Scientist: How does a small helical binder grip a site where aromatic rings and a proline lie beside charged side chains? The target is a DUF427 domain-containing protein, and the binder has 68 residues.

Target: MGVIIREKNSGTPLAEAVAGRGLLTYEGNLYYDSRLVNHQVLRMSDRTYTCPFKGTCRWVDFVDPQGQLVQDVAWVYADPKTGHEAIKDRFGFYAGSRGATRQDDPR

Starting binder: SIEETKAIGATLRKRFEKVKSEKGLKDSDPVVKKLEQYITLLEEVPPAATEIDIKKAIKLTEELLEQQ

Here is the predicted structure of the unmutated complex.
């Protein structure tokens, strides 16, 4: 049983955590250990978002082998502010079906 | 919802600009920089912003404006 994040249109798996291993739920969103993400279809962008509380994250894009591009499917905090260290270097995704991704879990 | 959050952000933006003008606050003041960050988060609602972030930004904005 695994919690899977998929790109919404293609259904391509972006991240999976079997039995929740390597998955952190944090402030209502899902943060995967980087070893659990589908790096073949994920590209770190230079675009950022600065949260006043957690610090600056970089956006991650989806690019399939056919060249389809979907921006901002995930985010990464490389240097989170004090108190938010648990999410450092994890790939963050929205929980549920929001934005460019959807969450599949066994129930 | 996102629409409700943006409406709150717009309301707080108007209040912030009024307080800034009335109190003579400068863009370099730390309180002005904080208010700008919080209100911008509410106006834009970036995908990485959590519900907790949104609630904190609203609360802190209201508190800072009351203190001026």
């Amino acid at each position: 049983m695994g919690v899977i994040i998929r790109e919404k249109n293609s259904g391509t798996p972006l991240a999976e955590a079997v039995a929740g291993r390597g998955l952190l739920t944090y402030e209502g969103n899902l943060y995967y250990d980087s070893r659990l993400v589908n790096h073949q279809v994920l590209r770190m962008s230079d675009r950022t978002y600065t949260c006043p509380f957690k610090g600056t994250c970089r956006w991650v894009d989806f690019v399939d082998p056919q060249g389809q591009l979907v921006q901002d499917v995930a985010w990464v905090y490389a240097d989170p502010k004090t108190g938010h260290e648990a999410i450092k270097d994890r790939f963050g995704f929205y929980a549920g079906s929001r934005g460019a991704t959807r969450q599949d879990d066994p129930r | 919802s996102i629409e409700e959050t943006k409406a709150i952000g717009a309301t707080l933006r108007k209040r912030f600009e009024k307080v800034k003008s009335e109190k003579g606050l400068k863009d370099s003041d730390p309180v002005v920089k904080k208010l700008e960050q919080y209100i911008t988060l509410l106006e834009e609602v970036p995908p990485a912003a959590t519900e907790i972030d949104i609630k904190k930004a609203i609360k802190l904005t209201e508190e800072l404006l009351e203190q001026q």

Colleague: It has to cover greasy surface without stranding charges away from water. All structures and binding effects here are computed, not measured.

Scientist: Does the binder hold on more tightly with tryptophan in place of Leu60, in its third helix?

Colleague: Seemingly not; its predicted grip loosens. Both side chains rest against the target's Phe53, so the larger ring apparently adds bulk without finding another partner.

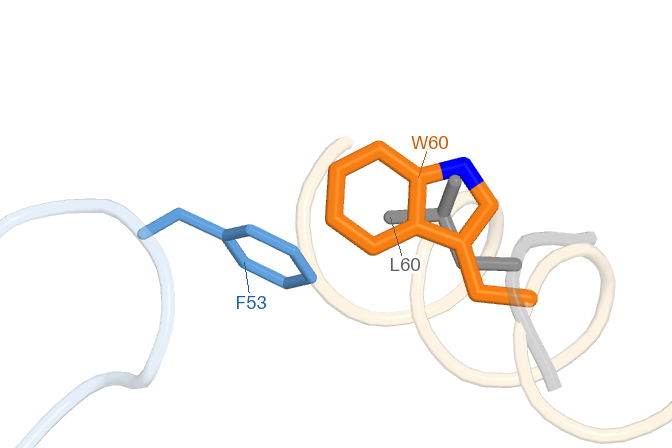
Tryptophan in place of Leu60 beside Phe53, with the old side chain gray, the new one orange and target residues blue. Here and below, any dashes link polar atoms that lie close in one sampled model; a bond that most other predictions lack is treated as absent in the text.

Scientist: Is the mutant with glycine in place of Ala57, in the same helix, stronger than the incumbent, our best design so far?

Colleague: No, it is predicted to be equivalent, so alanine stays. Its methyl group meets the target's Phe53, which glycine only grazes; that contact seems to contribute little.

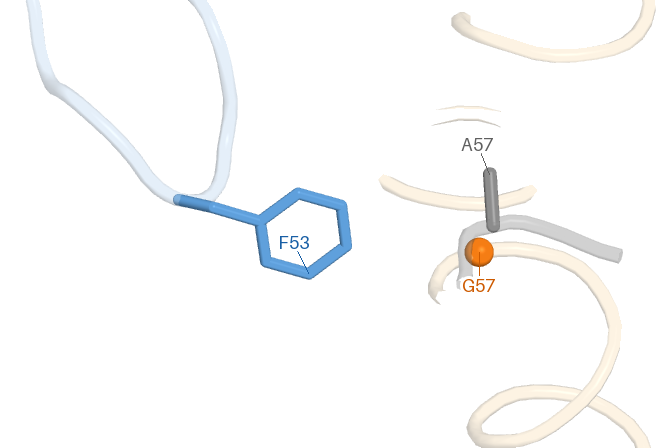
Glycine in place of Ala57, near the target's Phe53.

Scientist: Does binding rise with asparagine in place of Ile52, also in the third helix?

Colleague: No, it stays flat in the prediction. Isoleucine leans on the target's Glu27; asparagine keeps that contact and adds a hydrogen bond, perhaps merely replacing bonds to water. Isoleucine remains.

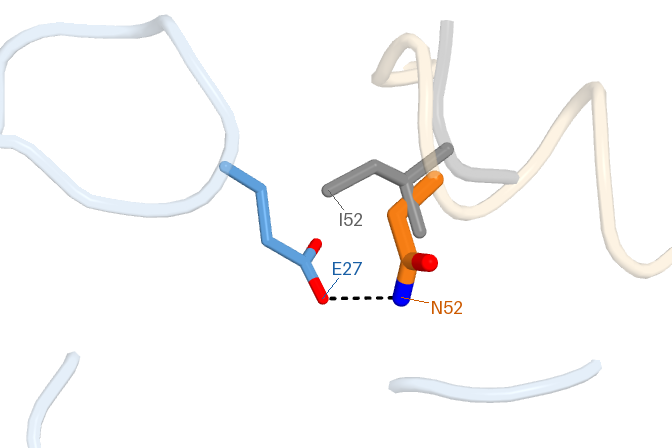
Asparagine in place of Ile52, with the target's Glu27.

Scientist: Does arginine in place of Tyr38, in the second helix, gain or lose affinity?

Colleague: It loses a great deal of predicted affinity. Tyrosine lies against the target's Pro52 and Phe53, while the mutant cannot be placed reliably. A flexible, charged chain is probably a poor substitute for a ring on this nonpolar patch.

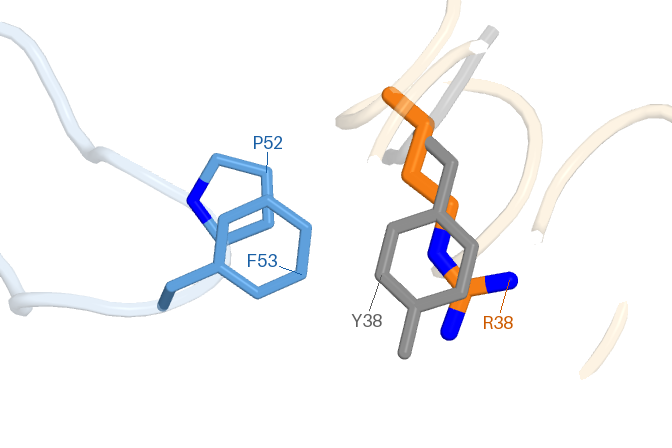
Arginine in place of Tyr38, with the target's Pro52 and Phe53.

Scientist: Does proline in place of Ala48, in the loop between the second and third helices, improve binding?

Colleague: Yes, predicted binding goes up sharply, and this becomes the incumbent. Alanine touches the target's Tyr49, Trp59 and Trp75; proline keeps the first two. With no added partners, the likely benefit is a stiffer loop presenting a compact ring to aromatic faces.

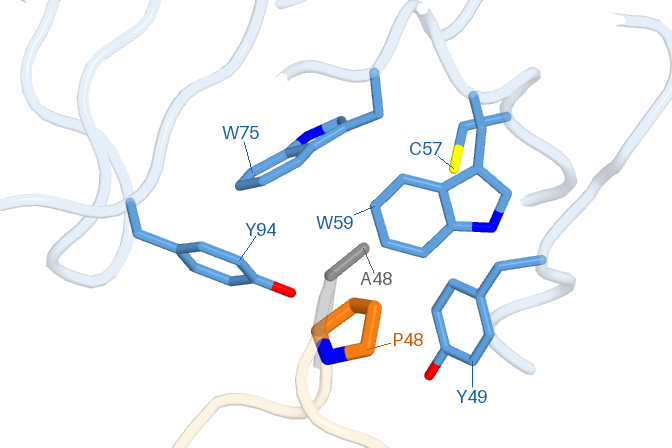
Proline in place of Ala48, among the target's Tyr49, Trp59 and Trp75.

Scientist: How would you classify methionine in place of Pro46, in that loop?

Colleague: As affinity-reducing, by prediction. Proline sits against the target's Tyr49, which methionine scarcely reaches. The binder's Pro48 picks up the target's Cys57, but its Thr50 loses a hydrogen bond to the target's Glu27, suggesting that the loop shifts.

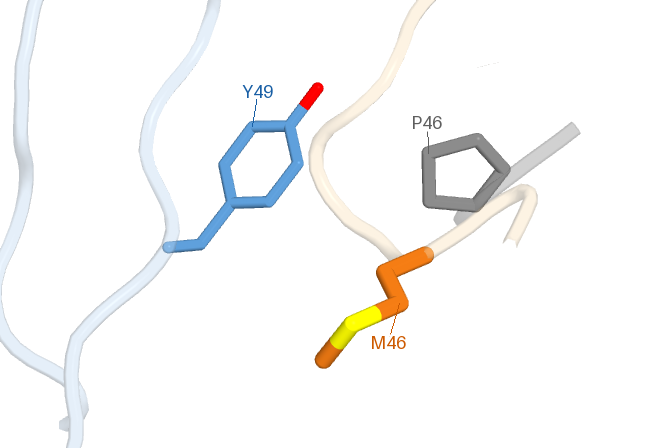
Methionine in place of Pro46, near the target's Tyr49.

Scientist: Is the hold tighter with lysine in place of Leu41, in the second helix?

Colleague: Seemingly not; the modelled grip loosens greatly. Leucine covers the target's Pro52, and lysine leaves no dependable binding arrangement. Burying a charge there is presumably costly.

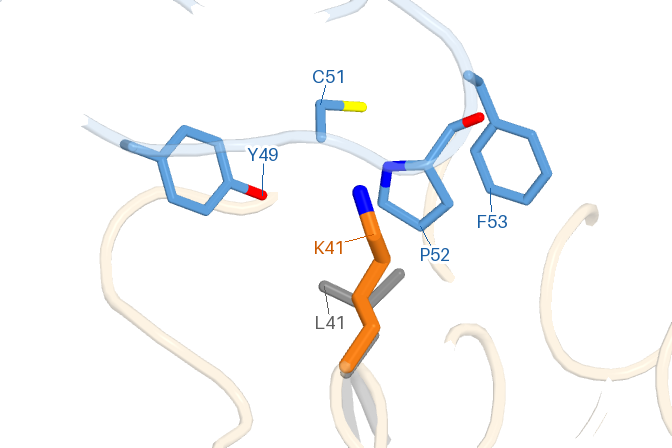
Lysine in place of Leu41, laid onto the earlier design's pose near the target's Pro52 and Phe53.

Scientist: Does valine in place of Leu41 make a stronger binder than the incumbent?

Colleague: No, a weaker one is predicted, though the loss is milder than with lysine. Valine still touches the target's Pro52, but it is shorter and less suited to a helix, so nonpolar character alone seems insufficient.

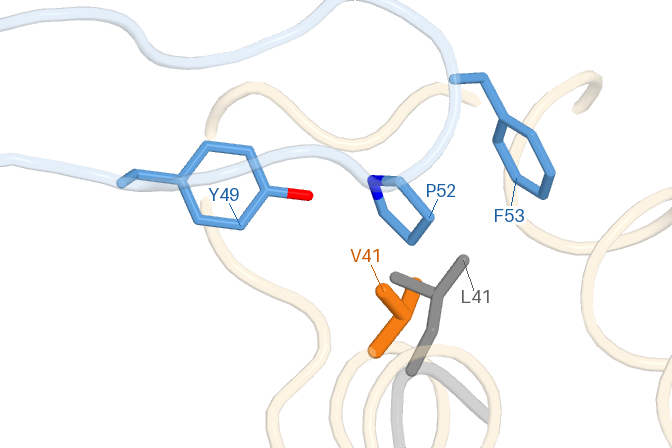
Valine in place of Leu41, with the target's Tyr49, Pro52 and Phe53.

Scientist: With Pro48 now in the binder, does binding rise with asparagine in place of Ile52?

Colleague: No, the computed binding falls steeply. Asparagine again hydrogen-bonds to the target's Glu27, but this time loses the close packing that isoleucine provides. Perhaps the stiffer loop leaves less freedom to adjust; a neutral replacement need not stay neutral in another background.

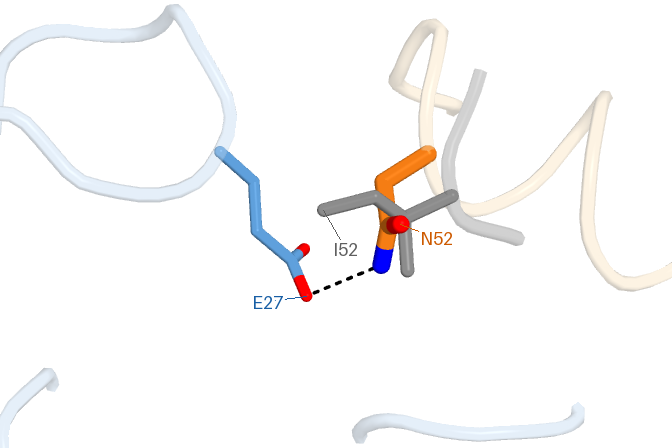
Asparagine in place of Ile52, beside the target's Glu27.

Scientist: Is affinity gained or lost with tyrosine in place of the binder's loop residue Ala49?

Colleague: Much is lost, by prediction. Alanine only brushes the target's Tyr49. The new ring reaches the target's Arg98, but the hydrogen bond from the binder's Thr50 to the target's Glu27 disappears, so the bulk may displace the loop.

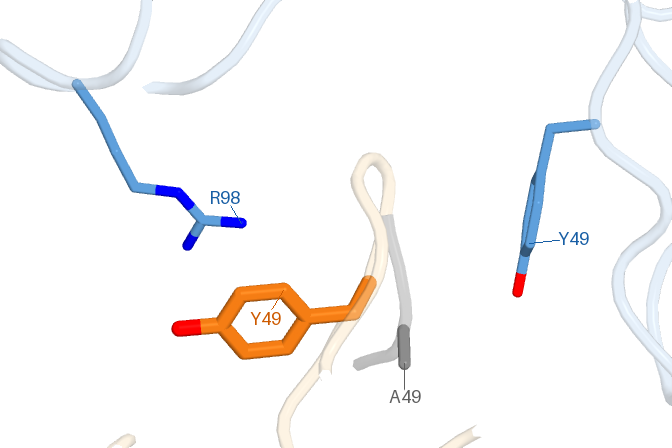
Tyrosine in place of Ala49, with the target's Tyr49 and Arg98.

Scientist: Does arginine in place of Lys56, in the third helix, help?

Colleague: No, it is expected to bind worse. Both are positive and both lie along the target's Phe53, so the contacts don't explain the drop.

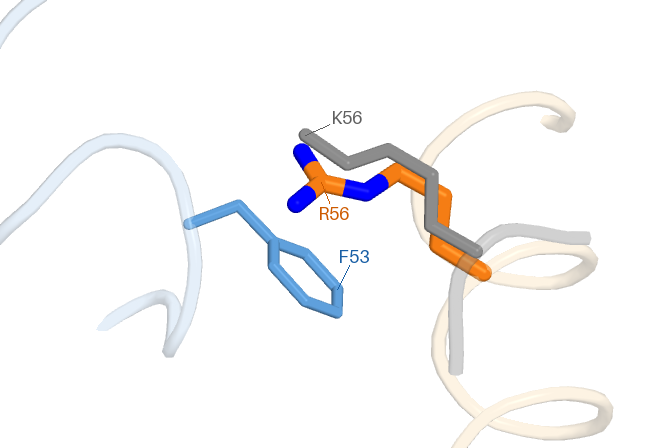
Arginine in place of Lys56, beside the target's Phe53.

Scientist: Is glutamate in place of Pro48 enhancing, reducing or neutral?

Colleague: Strongly affinity-reducing in the prediction. It keeps proline's contacts with the target's Tyr49 and Trp59, reaches Trp75, hydrogen-bonds to Tyr77 and forms a salt bridge with Lys54. Those additions probably cannot repay burying a carboxylate and freeing the backbone.

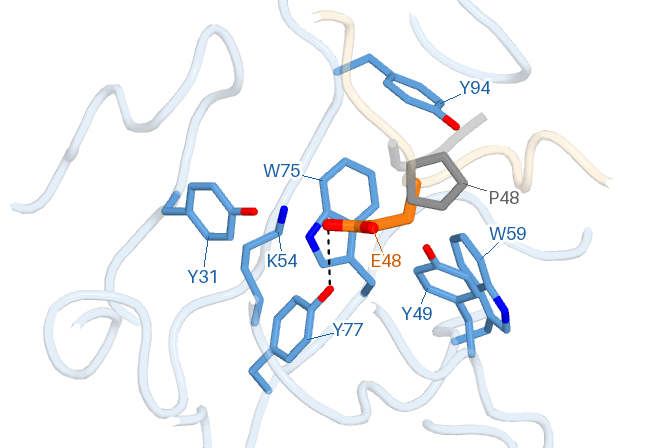
Glutamate in place of Pro48, with the target's Tyr49, Lys54, Trp59, Trp75 and Tyr77.

Scientist: Does the binder hold on more tightly with leucine in place of Pro47, next door in the loop?

Colleague: Seemingly yes, in the prediction, and this mutant is the new incumbent. In the previous one, proline offers a backbone hydrogen bond to the target's Arg98. Leucine keeps it and settles against the target's Tyr94, plausibly shielding more nonpolar surface.

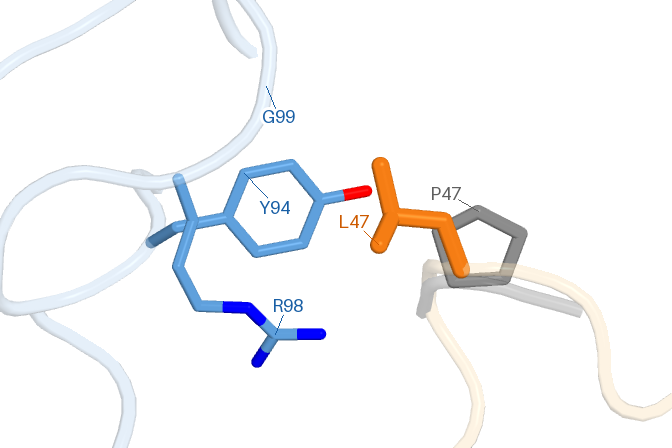
Leucine in place of Pro47, with the target's Tyr94, Arg98 and Gly99.

Scientist: Is the mutant with phenylalanine in place of Pro48 stronger?

Colleague: No, far weaker by computation. Beyond the target's Tyr49 and Trp59, it touches Cys57 and Trp75, and the backbones of binder residues 47 and 48 gain hydrogen bonds to the target's Tyr94. As with glutamate, extra contacts accompany a loss, suggesting that compactness and rigidity matter more here.

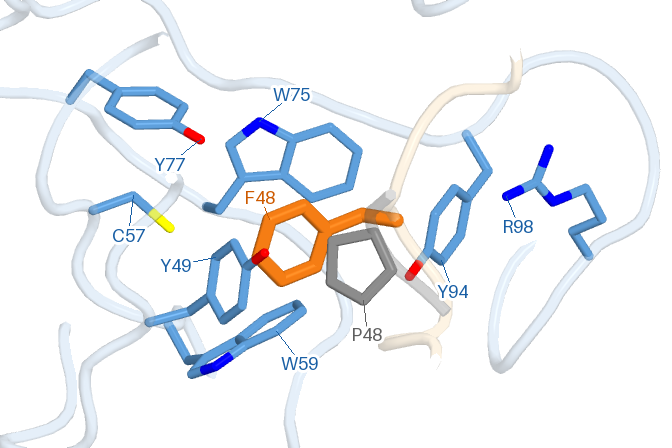
Phenylalanine in place of Pro48, among the target's Tyr49, Cys57, Trp59, Trp75 and Tyr94.

Scientist: Does binding rise with asparagine in place of Leu47?

Colleague: No, it is predicted to fall a long way. Asparagine still meets the target's Tyr94 and adds Trp59, while the backbone hydrogen bond moves from Arg98 to Tyr94. A polar amide likely suits these aromatic surroundings less than leucine does.

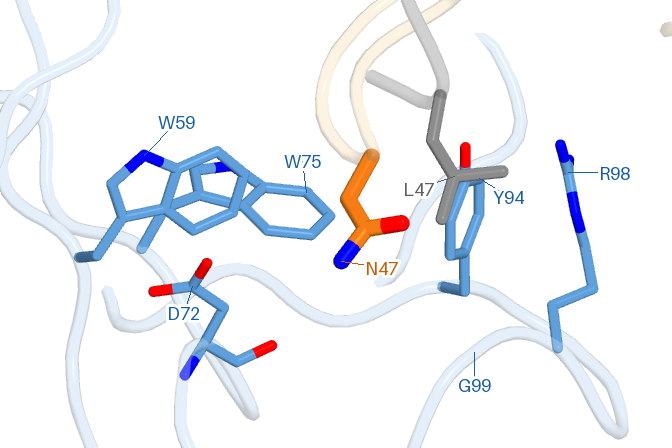
Asparagine in place of Leu47, with the target's Trp59, Tyr94 and Arg98.

Scientist: Does alanine in place of Gly9, in the first helix, gain or lose affinity?

Colleague: It gains predicted affinity and becomes the incumbent. Neither residue has a lasting contact with the target, yet the binder's Ile2 and Leu47 now press against the target's Arg98, and its Val45 backbone hydrogen-bonds to that residue. Alanine favors helices more than glycine, so it may help by steadying the fold.

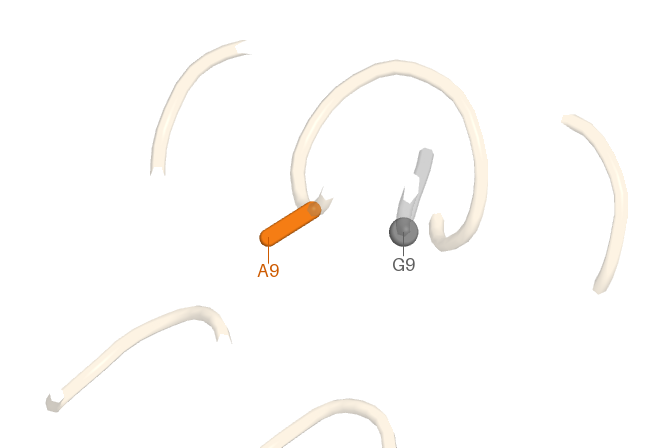
Alanine in place of Gly9, with no target residue near enough to draw.

Scientist: Does methionine in place of Asp53, in the third helix, improve binding?

Colleague: No, it is predicted to bind far worse. Aspartate touches the target's Phe53 and forms a salt bridge with Lys54, although it lies near the similarly charged Glu27. With methionine, no trustworthy complex emerges, suggesting that the bridge outweighs the repulsion.

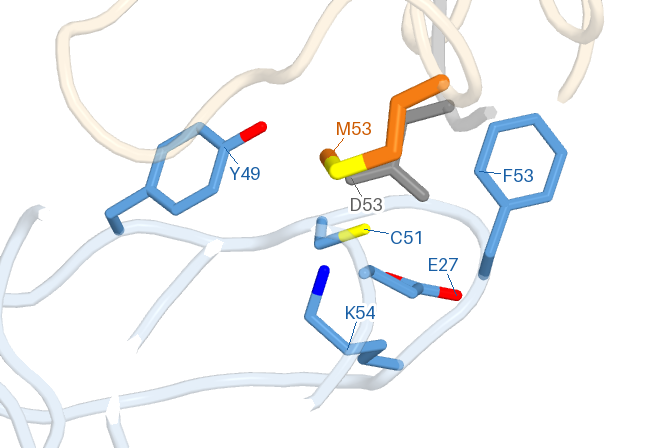
Methionine in place of Asp53, with the target's Glu27, Phe53 and Lys54.

Scientist: Which design comes out best overall?

Colleague: The one with proline in place of Ala48, leucine in place of Pro47 and alanine in place of Gly9. Its predicted binding is far better than the starting binder's, and its interface is modelled with confidence.

Final binder: SIEETKAIAATLRKRFEKVKSEKGLKDSDPVVKKLEQYITLLEEVPLPATEIDIKKAIKLTEELLEQQ

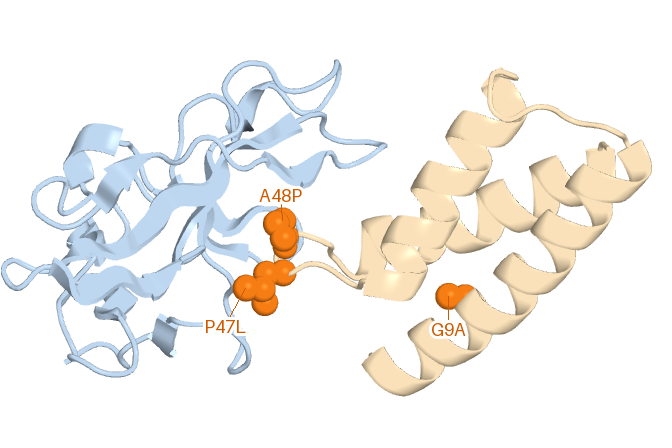
The final complex, with the target pale blue, the binder pale orange and side chains that differ from the start as orange spheres.

Scientist: So what does this target want from a binder?

Colleague: The predictions favor a firm loop against its aromatic cluster: the binder's Pro46 on the target's Tyr49, a compact Pro48 against Tyr49, Trp59 and Trp75, and a nonpolar Leu47 by Tyr94 and Arg98. They also favor a small binder residue at 49 and a helix-forming alanine at 9.

Around the target's Pro52 and Phe53, they favor the binder's Tyr38, Leu41, Lys56 and Leu60. The binder's Asp53 pairs with the target's Lys54, while its Thr50 and Ile52 meet the target's Glu27.

The things to avoid are positive charge at binder positions 38 and 41, bulky rings at 48, 49 and 60, polar replacements at 47, 48 and, with Pro48 present, 52, and losing the acid at 53. Extra contacts alone do not guarantee better predicted binding.